The target was a bacterial HIT domain-containing protein.

Target sequence: MPISMPSPERCPFCDYLAGLRPYTILEQGDQVAILVTREQRGLGHVLVIPVAHRPTILDVAPEEERHLMNAVRRAARAITAAHDPEGIAVWQNNGVPAHQTVPHVHFHVAGTLPDGGTRWGEVPRLDLDETDGIAKRLSPHV

Starting nanobody, numbered sequentially along its chain: QVQLVESGGGLVQAEGSLRLSCLVSGDYFDYANTGWYRQAPGKQREFVARIFSRVLSDYADSVRGRFTISKDNSKKTLYLQMGSLQPEDTAVYYCRLLAGEDYWGQGTQVTVSS

Backbone model:
């Protein structure tokens, strides 16, 4: 059976990268971009995404794989430098049953919280001034 | 509909400074990718500087430390402060805005004499 996907009319990540909707972007290259999520689940929580619209990890092109992993590692290094967390969590979800809410591949990278782990469930949605501040703290280390 | 109008170019001596302006009409200025590119005679258009996030900037290696990109959202104006200018900076400078499509200005000539 095909993976059950969320079905918005427009991909919000594609809109952010095209400059059609505002968002905090930490890095935007030819192959990959790094967004600062408004739903922070750990320290310096960012999303590493392919620039191309790839709904799930099954759709990622072979050429994109090394760029995505490189960006995940660079994000993890930046979080470490900025926040000195006890751990780094990396996760990626495919399909509604796995909690994918945007139909565009995104690798979460976040430092663990002082009380351990990362937050699950509902979290506050930050405004863009707050995520801009997170990006400014991370950008010297990317 | 987006329109971009560059100004501030001219003739300047080596080691001099210029400030370019790009007035943007239309939507998206506050959060679109905005930047400066340049094209010298007989060469391909090349990247100079951009603002690709609300607050973050990037530069070509050849201009890093000498040029500063900035913008004023209230005036819908993108700036390029160019310092320590060299003859190889001579080019037509173009303002660019990416918002679904690429939008380009008509360009402004910068000439750096030795």
């Amino acid at each position: 059976m095909p993976i059950s996907m969320p079905s918005p009319e427009r991909c919000p990540f594609c809109d952010y990268l095209a400059g059609l909707r505002p968002y905090t972007i930490l890095e935007q290259g030819d192959q990959v971009a790094i967004l600062v999520t408004r739903e922070q689940r750990g320290l310096g929580h960012v999303l590493v995404i392919p620039v191309a619209h790839r709904p799930t990890i099954l759709d990622v092109a072979p050429e994109e794989e090394r760029h995505l992993m490189n960006a995940v590692r660079r994000a993890a290094r930046a979080i470490t430098a900025a926040h000195d967390p006890e751990g780094i969590a990396v996760w990626q979800n495919n399909g509604v049953p796995a909690h994918q809410t945007v139909p565009h591949v995104h690798f979460h990278v976040a430092g663990t919280l002082p009380d351990g782990g990362t937050r699950w469930g509902e979290v506050p949605r930050l405004d863009l001034d707050e995520t801009d501040g997170i990006a400014k703290r991370l950008s010297p280390h990317v | 509909q987006v329109q971009l109008v560059e100004s501030g170019g001219g003739l300047v001596q080596a080691e001099g400074s210029l400030r370019l302006s790009c007035l943007v009409s239309g939507d998206y200025f506050d959060y679109a990718n905005t930047g400066w590119y340049r094209q010298a005679p007989g060469k391909q258009r090349e990247f100079v500087a951009r603002i690709f996030s609300r607050v973050l900037s990037d530069y070509a290696d050849s201009v890093r430390g000498r040029f500063t990109i900035s913008k004023d959202n209230s005036k819908k104006t993108l700036y390029l402060q160019m310092g320590s200018l060299q003859p190889e900076d001579t080019a037509v400078y173009y303002c660019r805005l990416l918002a679904g499509e690429d939008y380009w200005g008509q360009g402004t000539q910068v000439t750096v004499s030795s």

All structures and binding effects described here were computed, and none was measured.

## Step 1: Tyr28→Phe

With Tyr28→Phe in CDR1, the nanobody was expected to bind about as well as the starting design, which remained the reference, the best design so far. Both rings lay against target Leu20, suggesting that the tyrosine hydroxyl added little.

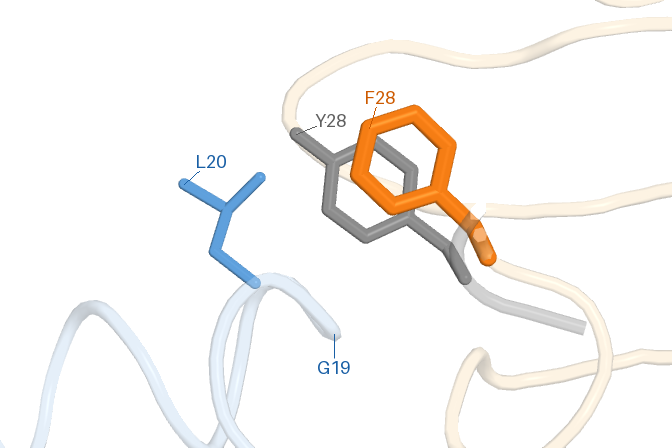
Tyr28→Phe beside target Gly19 and Leu20, with the old side chain in gray, the new one in orange and target residues in blue. Only one of the repeated predictions is pictured each time, with dashes for its possible hydrogen bonds; the description keeps to bonds found in a majority of the models.

## Step 2: Phe52→Lys and Leu56→Phe

The CDR2 edits Phe52→Lys and Leu56→Phe gave a weaker predicted binder. In the reference, Phe52 rested on target Ile25, Leu26 and Glu27, and Leu56 on target Leu26 and Ser139. The variant could not be placed reliably on the target. A charge beside nonpolar residues or a bulkier ring might have fitted poorly, but the two effects were not separated.

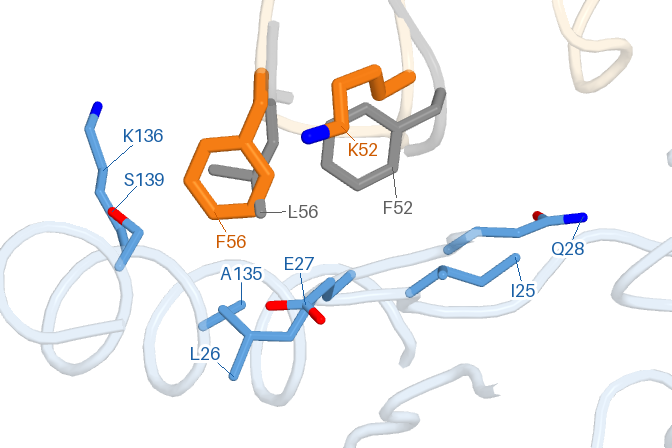
Phe52→Lys and Leu56→Phe with target Ile25 to Gln28, Ala135, Lys136 and Ser139.

## Step 3: Asn33→His

Asn33→His in CDR1 was expected to make a much stronger binder, and this design became the reference. Asn33 had hydrogen-bonded to target Gln28. Histidine instead bonded to the backbone of target Tyr16 and Leu17 and lay against Gly19. Backbone carbonyls are often exposed where a helix ends, and the imidazole ring plausibly had the reach and geometry to use them. Elsewhere, binder Leu98 gained contact with target Ala18, while binder Tyr28 left target Leu20.

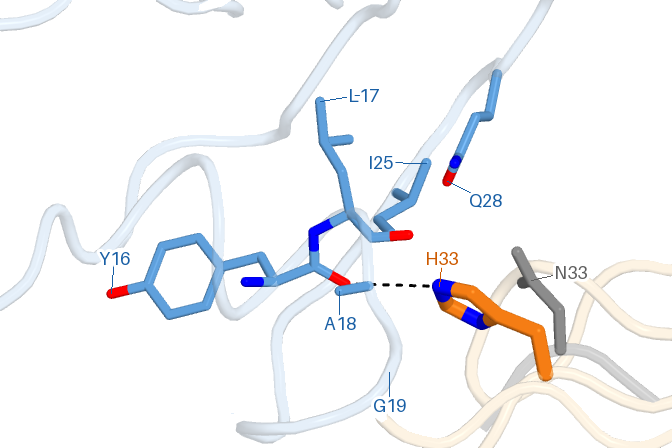
Asn33→His with target Tyr16 to Gly19, Ile25 and Gln28.

## Step 4: Leu98→Tyr

After Leu98→Tyr in CDR3, a weaker binder was expected, so leucine stayed. Either side chain met target Ala18, and binder His33 added some packing against target Leu17. These contacts did not explain the decline.

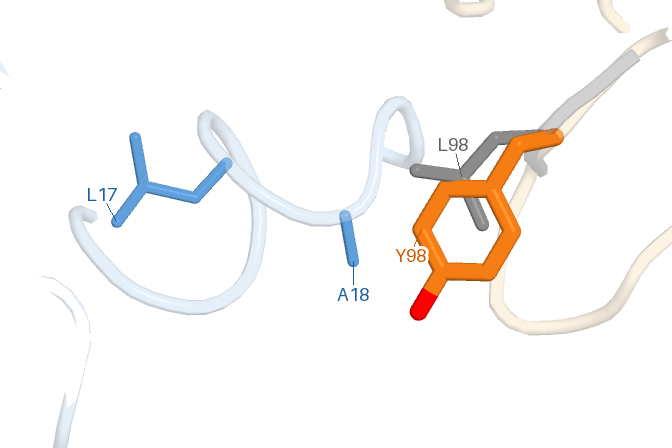
Leu98→Tyr near target Leu17 and Ala18.

## Step 5: Ser53→Thr

The CDR2 edit Ser53→Thr weakened predicted binding. Serine had both touched target Ile25 and hydrogen-bonded to its backbone. Threonine lost those interactions and bonded to the backbone of target Tyr23. Its extra methyl group may have kept it from sitting as closely against the target.

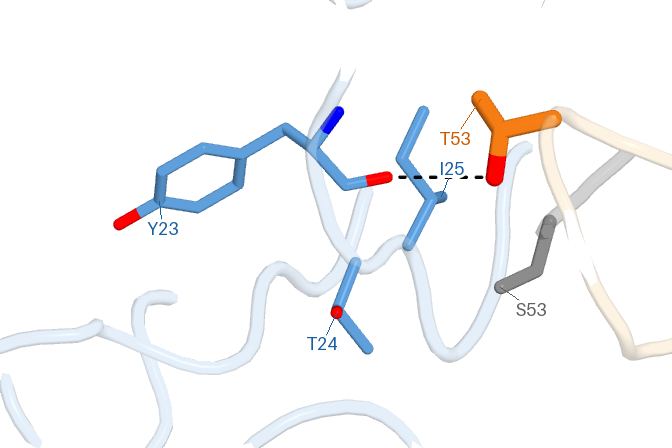
Ser53→Thr alongside target Tyr23, Thr24 and Ile25.

## Step 6: Phe52→Leu and Ser53→Glu

A design carrying Phe52→Leu and Ser53→Glu was expected to be a much weaker binder. The original pair had covered target Ile25 to Glu27, with serine supplying a hydrogen bond to the backbone. No dependable binding mode emerged for the variant. A long, charged glutamate may have been hard to accommodate in serine's place, although leucine could also have contributed.

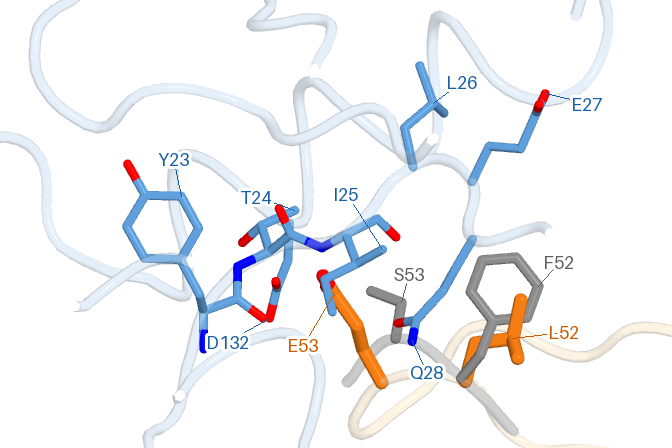
Phe52→Leu and Ser53→Glu overlaid on the reference pose, with target Tyr23 to Gln28 and Asp132.

## Step 7: His33→Tyr and Ala99→Glu

Combining His33→Tyr with Ala99→Glu made for a far weaker predicted binder. The modelled complex was too uncertain for new contacts to be read. Tyrosine probably could not reproduce histidine's bonds to the backbone of target Tyr16 and Leu17. Glutamate also brought bulk and charge to a position where alanine had only grazed target Ala18, Gly19 and Leu20, so either edit could have been responsible.

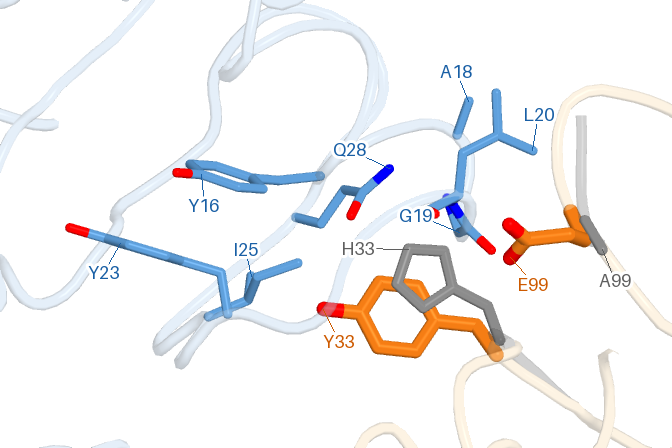
His33→Tyr and Ala99→Glu placed on the reference pose, near target Tyr16, Ala18, Gly19 and Leu20.

## Step 8: Ala32→Pro and His33→Phe

Ala32→Pro and His33→Phe, adjacent in CDR1, were expected to weaken binding greatly. Ala32 had brushed target Gly19 while His33 held the nearby target backbone, and the variant had no trustworthy docking position. Phenylalanine retained a ring but lacked hydrogen-bonding atoms, while proline removed a backbone NH and may have distorted the loop. Their separate costs remained unknown.

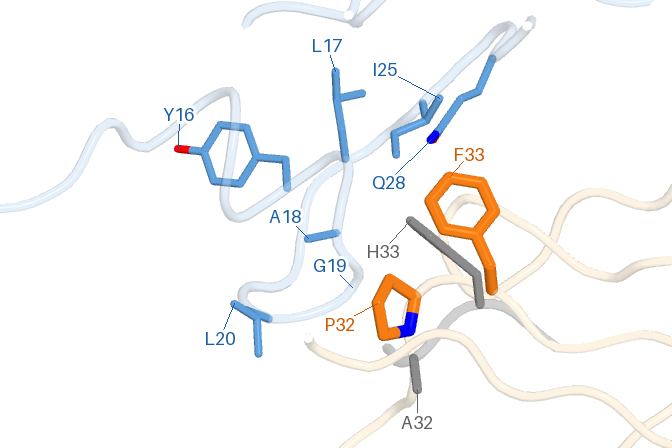
Ala32→Pro and His33→Phe superimposed on the reference pose, with target Tyr16 to Leu20, Ile25 and Gln28.

## Step 9: His33→Met

Made alone, His33→Met gave what was expected to be a much weaker binder. Methionine made only a glancing contact with target Gln28, giving up the bonds to target Tyr16 and Leu17 and the contact with Gly19. This step isolated the position and suggested that a flexible nonpolar chain could not stand in for histidine's polar ring.

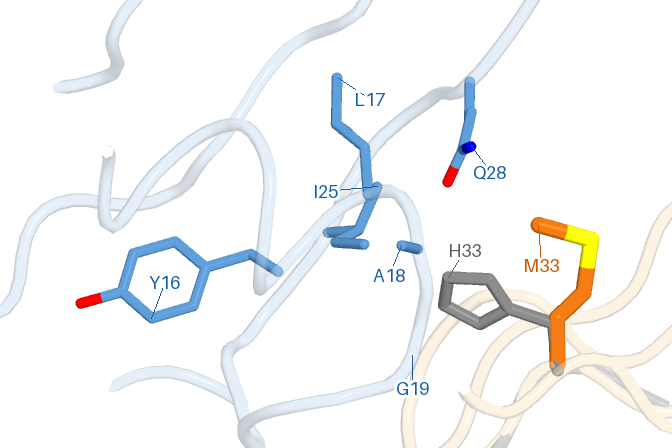
His33→Met among target Tyr16 to Gly19, Ile25 and Gln28.

## Step 10: Tyr31→Leu

The prediction for Tyr31→Leu in CDR1 was a weaker binder. Tyrosine had spread across the target loop formed by Gly19, Leu20, Arg21 and Pro22, whereas leucine reached only Pro22. The likely cost was giving up that coverage with no new interaction in return.

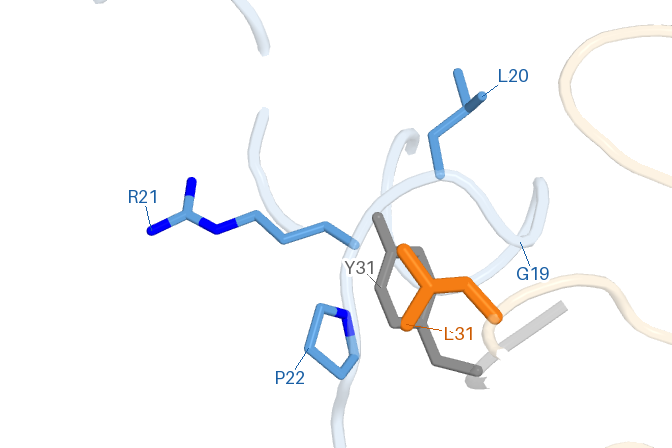
Tyr31→Leu against the target loop from Gly19 to Pro22.

## Step 11: Tyr31→Phe and Leu98→Ile

Together, Tyr31→Phe and Leu98→Ile were expected to yield a weaker binder. Phenylalanine preserved the contacts with target Gly19 to Pro22. Isoleucine, which branches closer to the backbone, only skimmed target Ala18 and Gly19, where leucine had sat firmly on Ala18. That looser fit was a possible cause, but an effect of the missing hydroxyl could not be excluded.

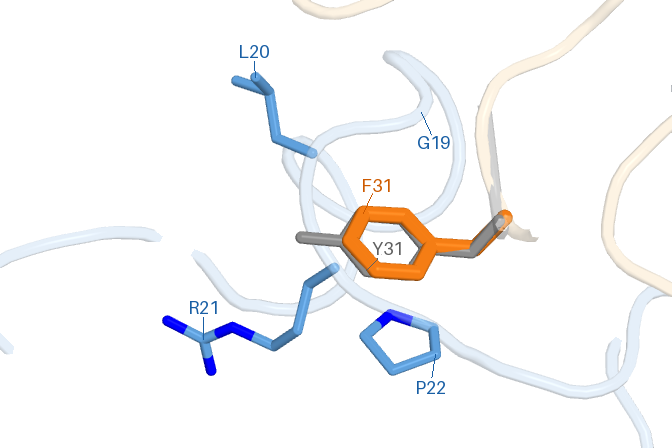
Tyr31→Phe with target Gly19, Leu20, Arg21 and Pro22.

## Step 12: Arg54→Asn

With Arg54→Asn in CDR2, predicted binding fell sharply. Arginine had lain along Leu128 and Asp132 of a target helix and formed salt bridges with Asp129 and Asp132. The variant yielded no credible complex. Asparagine, being short and neutral, presumably offered neither the reach nor the charge that suited this acidic patch.

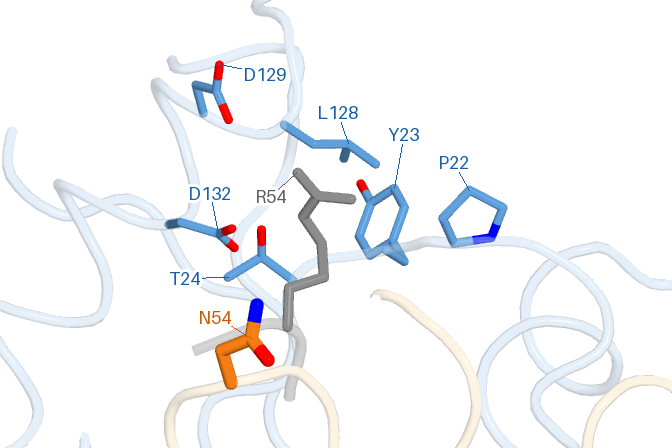
Arg54→Asn with target Pro22 to Thr24, Leu128, Asp129 and Asp132.

## Step 13: His33→Asn and Leu98→Tyr

The reversion His33→Asn, paired with Leu98→Tyr, was expected to produce a much weaker binder. Asparagine kept no consistent contact with the target. Tyr98 still met target Ala18, and binder Tyr28 returned to target Leu20. The decline was larger than with Leu98→Tyr alone, which pointed to the loss of histidine's hydrogen bonds as an added cost.

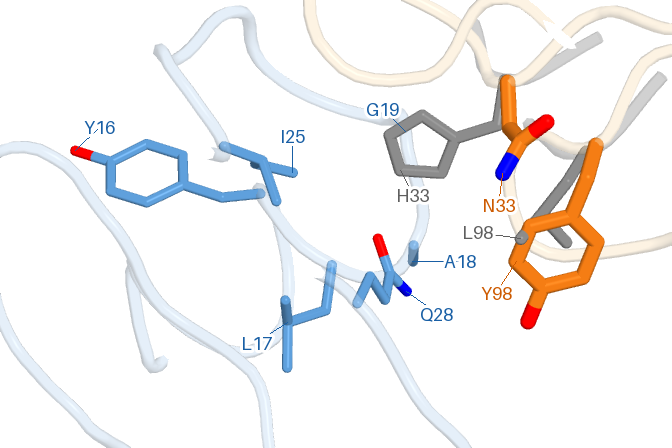
His33→Asn and Leu98→Tyr with target Tyr16 to Gly19, Ile25 and Gln28.

## Step 14: Gly100→Val

Gly100→Val in CDR3 left a far weaker predicted binder. The glycine backbone had hydrogen-bonded to the backbone of target Ala18, and with valine the nanobody's placement became uncertain. Such a close approach may have left no room for a branched side chain, or required a bend that glycine adopts more easily.

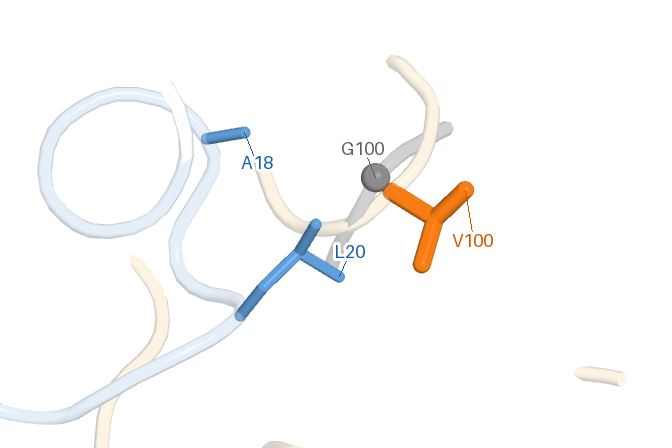
Gly100→Val next to target Ala18 and Leu20.

## Step 15: His33→Asn and Ser57→Glu

When His33→Asn was joined by Ser57→Glu, a much weaker binder was expected. The variant could not be docked with confidence. Losing histidine's hold on target Tyr16 and Leu17 was a plausible cause, given step 3. Ser57 had made no lasting target contact, and the effect of a charge there was not isolated.

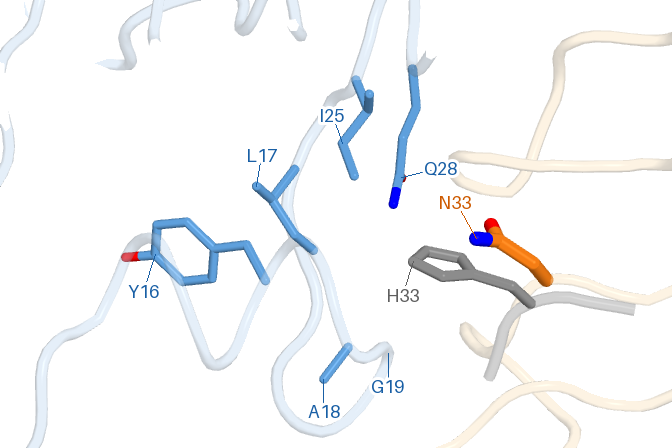
His33→Asn near target Tyr16 to Gly19, Ile25 and Gln28.

## Step 16: Tyr31→Ser and Phe52→Ile

The design with Tyr31→Ser and Phe52→Ile was expected to be a stronger binder, and both edits joined His33 in the new reference. Tyrosine had covered target Gly19 to Pro22. Serine retained contact with Arg21 and Pro22 and added a hydrogen bond to the Gly19 backbone. Binder Ala32 also formed a main-chain hydrogen bond with target Gly19, and binder Tyr28 regained target Leu20.

Isoleucine touched target Ile25 and Gln28 only lightly, where phenylalanine had rested on Ile25 to Glu27. One reading was that a small polar residue let CDR1 settle closer and exchange packing for hydrogen bonds, which Leu31 had not done. Neither edit was tested alone, so the gain belonged to the pair.

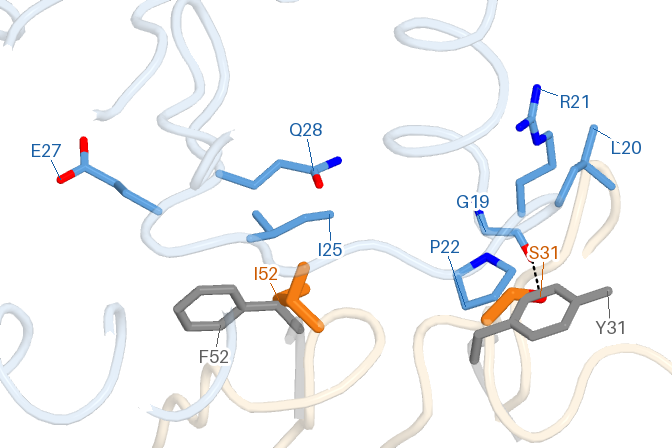
Tyr31→Ser and Phe52→Ile with target Gly19 to Pro22, Ile25, Glu27 and Gln28.

## Step 17: His33→Met and Arg54→Leu

Applied to the new reference, His33→Met and Arg54→Leu gave a much weaker expected binder. His33 had been bonded to the backbone of target Leu17. Arg54 had lain against target Tyr23 and Leu128 and paired with Asp129 and Asp132. No reliable arrangement was found for the variant, consistent with nonpolar side chains being unable to supply either polar interaction.

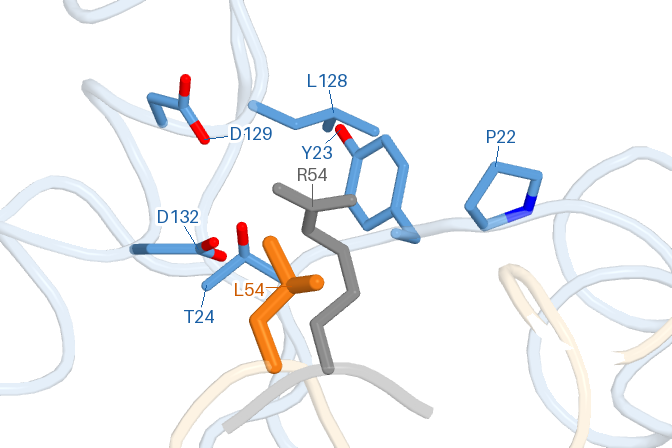
Arg54→Leu overlaid on the reference pose, with target Pro22 to Thr24, Leu128, Asp129 and Asp132.

## Step 18: Leu98→Tyr

Leu98→Tyr, now alongside Ser31 and Ile52, was expected to give a stronger binder and was kept. In this reference, leucine only grazed target Ala18 and Gly19, whereas tyrosine rested against Ala18. The same edit had weakened predicted binding in step 4, when leucine already made that contact. The edits of step 16 may have shifted the interface enough to leave a gap that the longer side chain could fill.

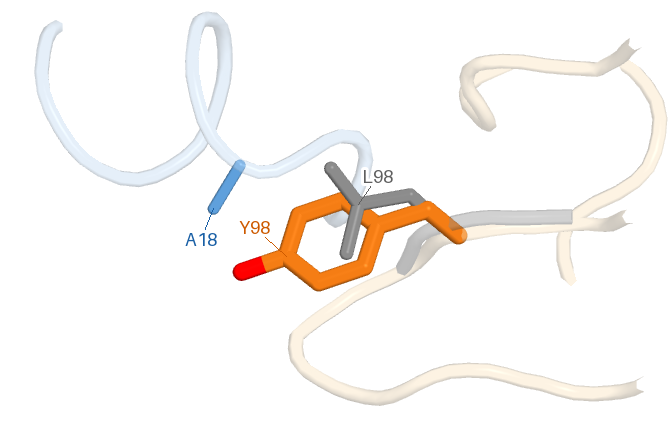
Leu98→Tyr beside target Ala18.

## The final design

The best design came from step 18 and carried Tyr31→Ser, Asn33→His, Phe52→Ile and Leu98→Tyr. It was expected to be a much stronger binder than the starting nanobody, and its interface was modelled with confidence.

Final sequence: QVQLVESGGGLVQAEGSLRLSCLVSGDYFDSAHTGWYRQAPGKQREFVARIISRVLSDYADSVRGRFTISKDNSKKTLYLQMGSLQPEDTAVYYCRLYAGEDYWGQGTQVTVSS

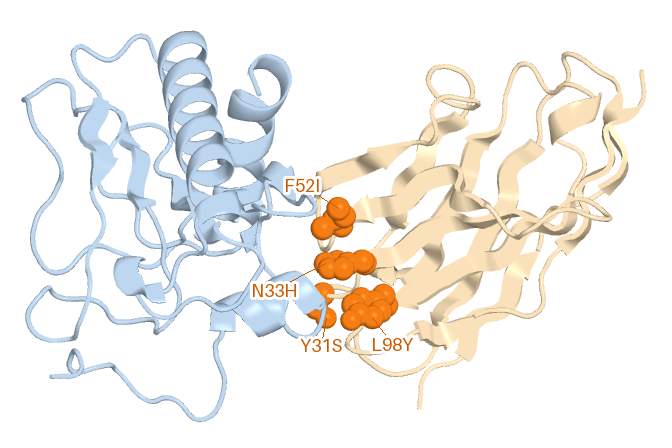
The whole final complex, with the target in pale blue, the binder in pale orange and side chains that differ from the start as orange spheres.

## What the predictions favored

The predictions favored a binder that hydrogen-bonded to the target backbone from Leu17 to Gly19. In the final design, binder His33 bonded to target Leu17, binder Gly100 to target Ala18, and binder Ser31 and Ala32 to target Gly19. Histidine was the best residue tried at position 33. Two binder rings flanked these bonds, Tyr28 on target Leu20 and Tyr98 on target Ala18. Phenylalanine had served about equally at 28 in the starting design, while tyrosine at 98 helped only once Ser31 and Ile52 were present.

In CDR2, they favored a long, positive side chain at 54, with arginine facing target Asp129 and Asp132 and binder Val55 also touching Asp132. Position 53 suited a small polar serine, which finally lay on target Ile25 and bonded to the Tyr23 backbone. Nonpolar Ile52 and Leu56 covered the target stretch from Ile25 to Gln28.

The predictions argued against replacing binder His33 or Arg54, enlarging Ser53 or Gly100, and placing leucine at 31. New charges at binder positions 52, 53, 57 and 99 and proline at 32 also appeared in weaker predicted binders, though always with a second edit, so the case against them was less certain.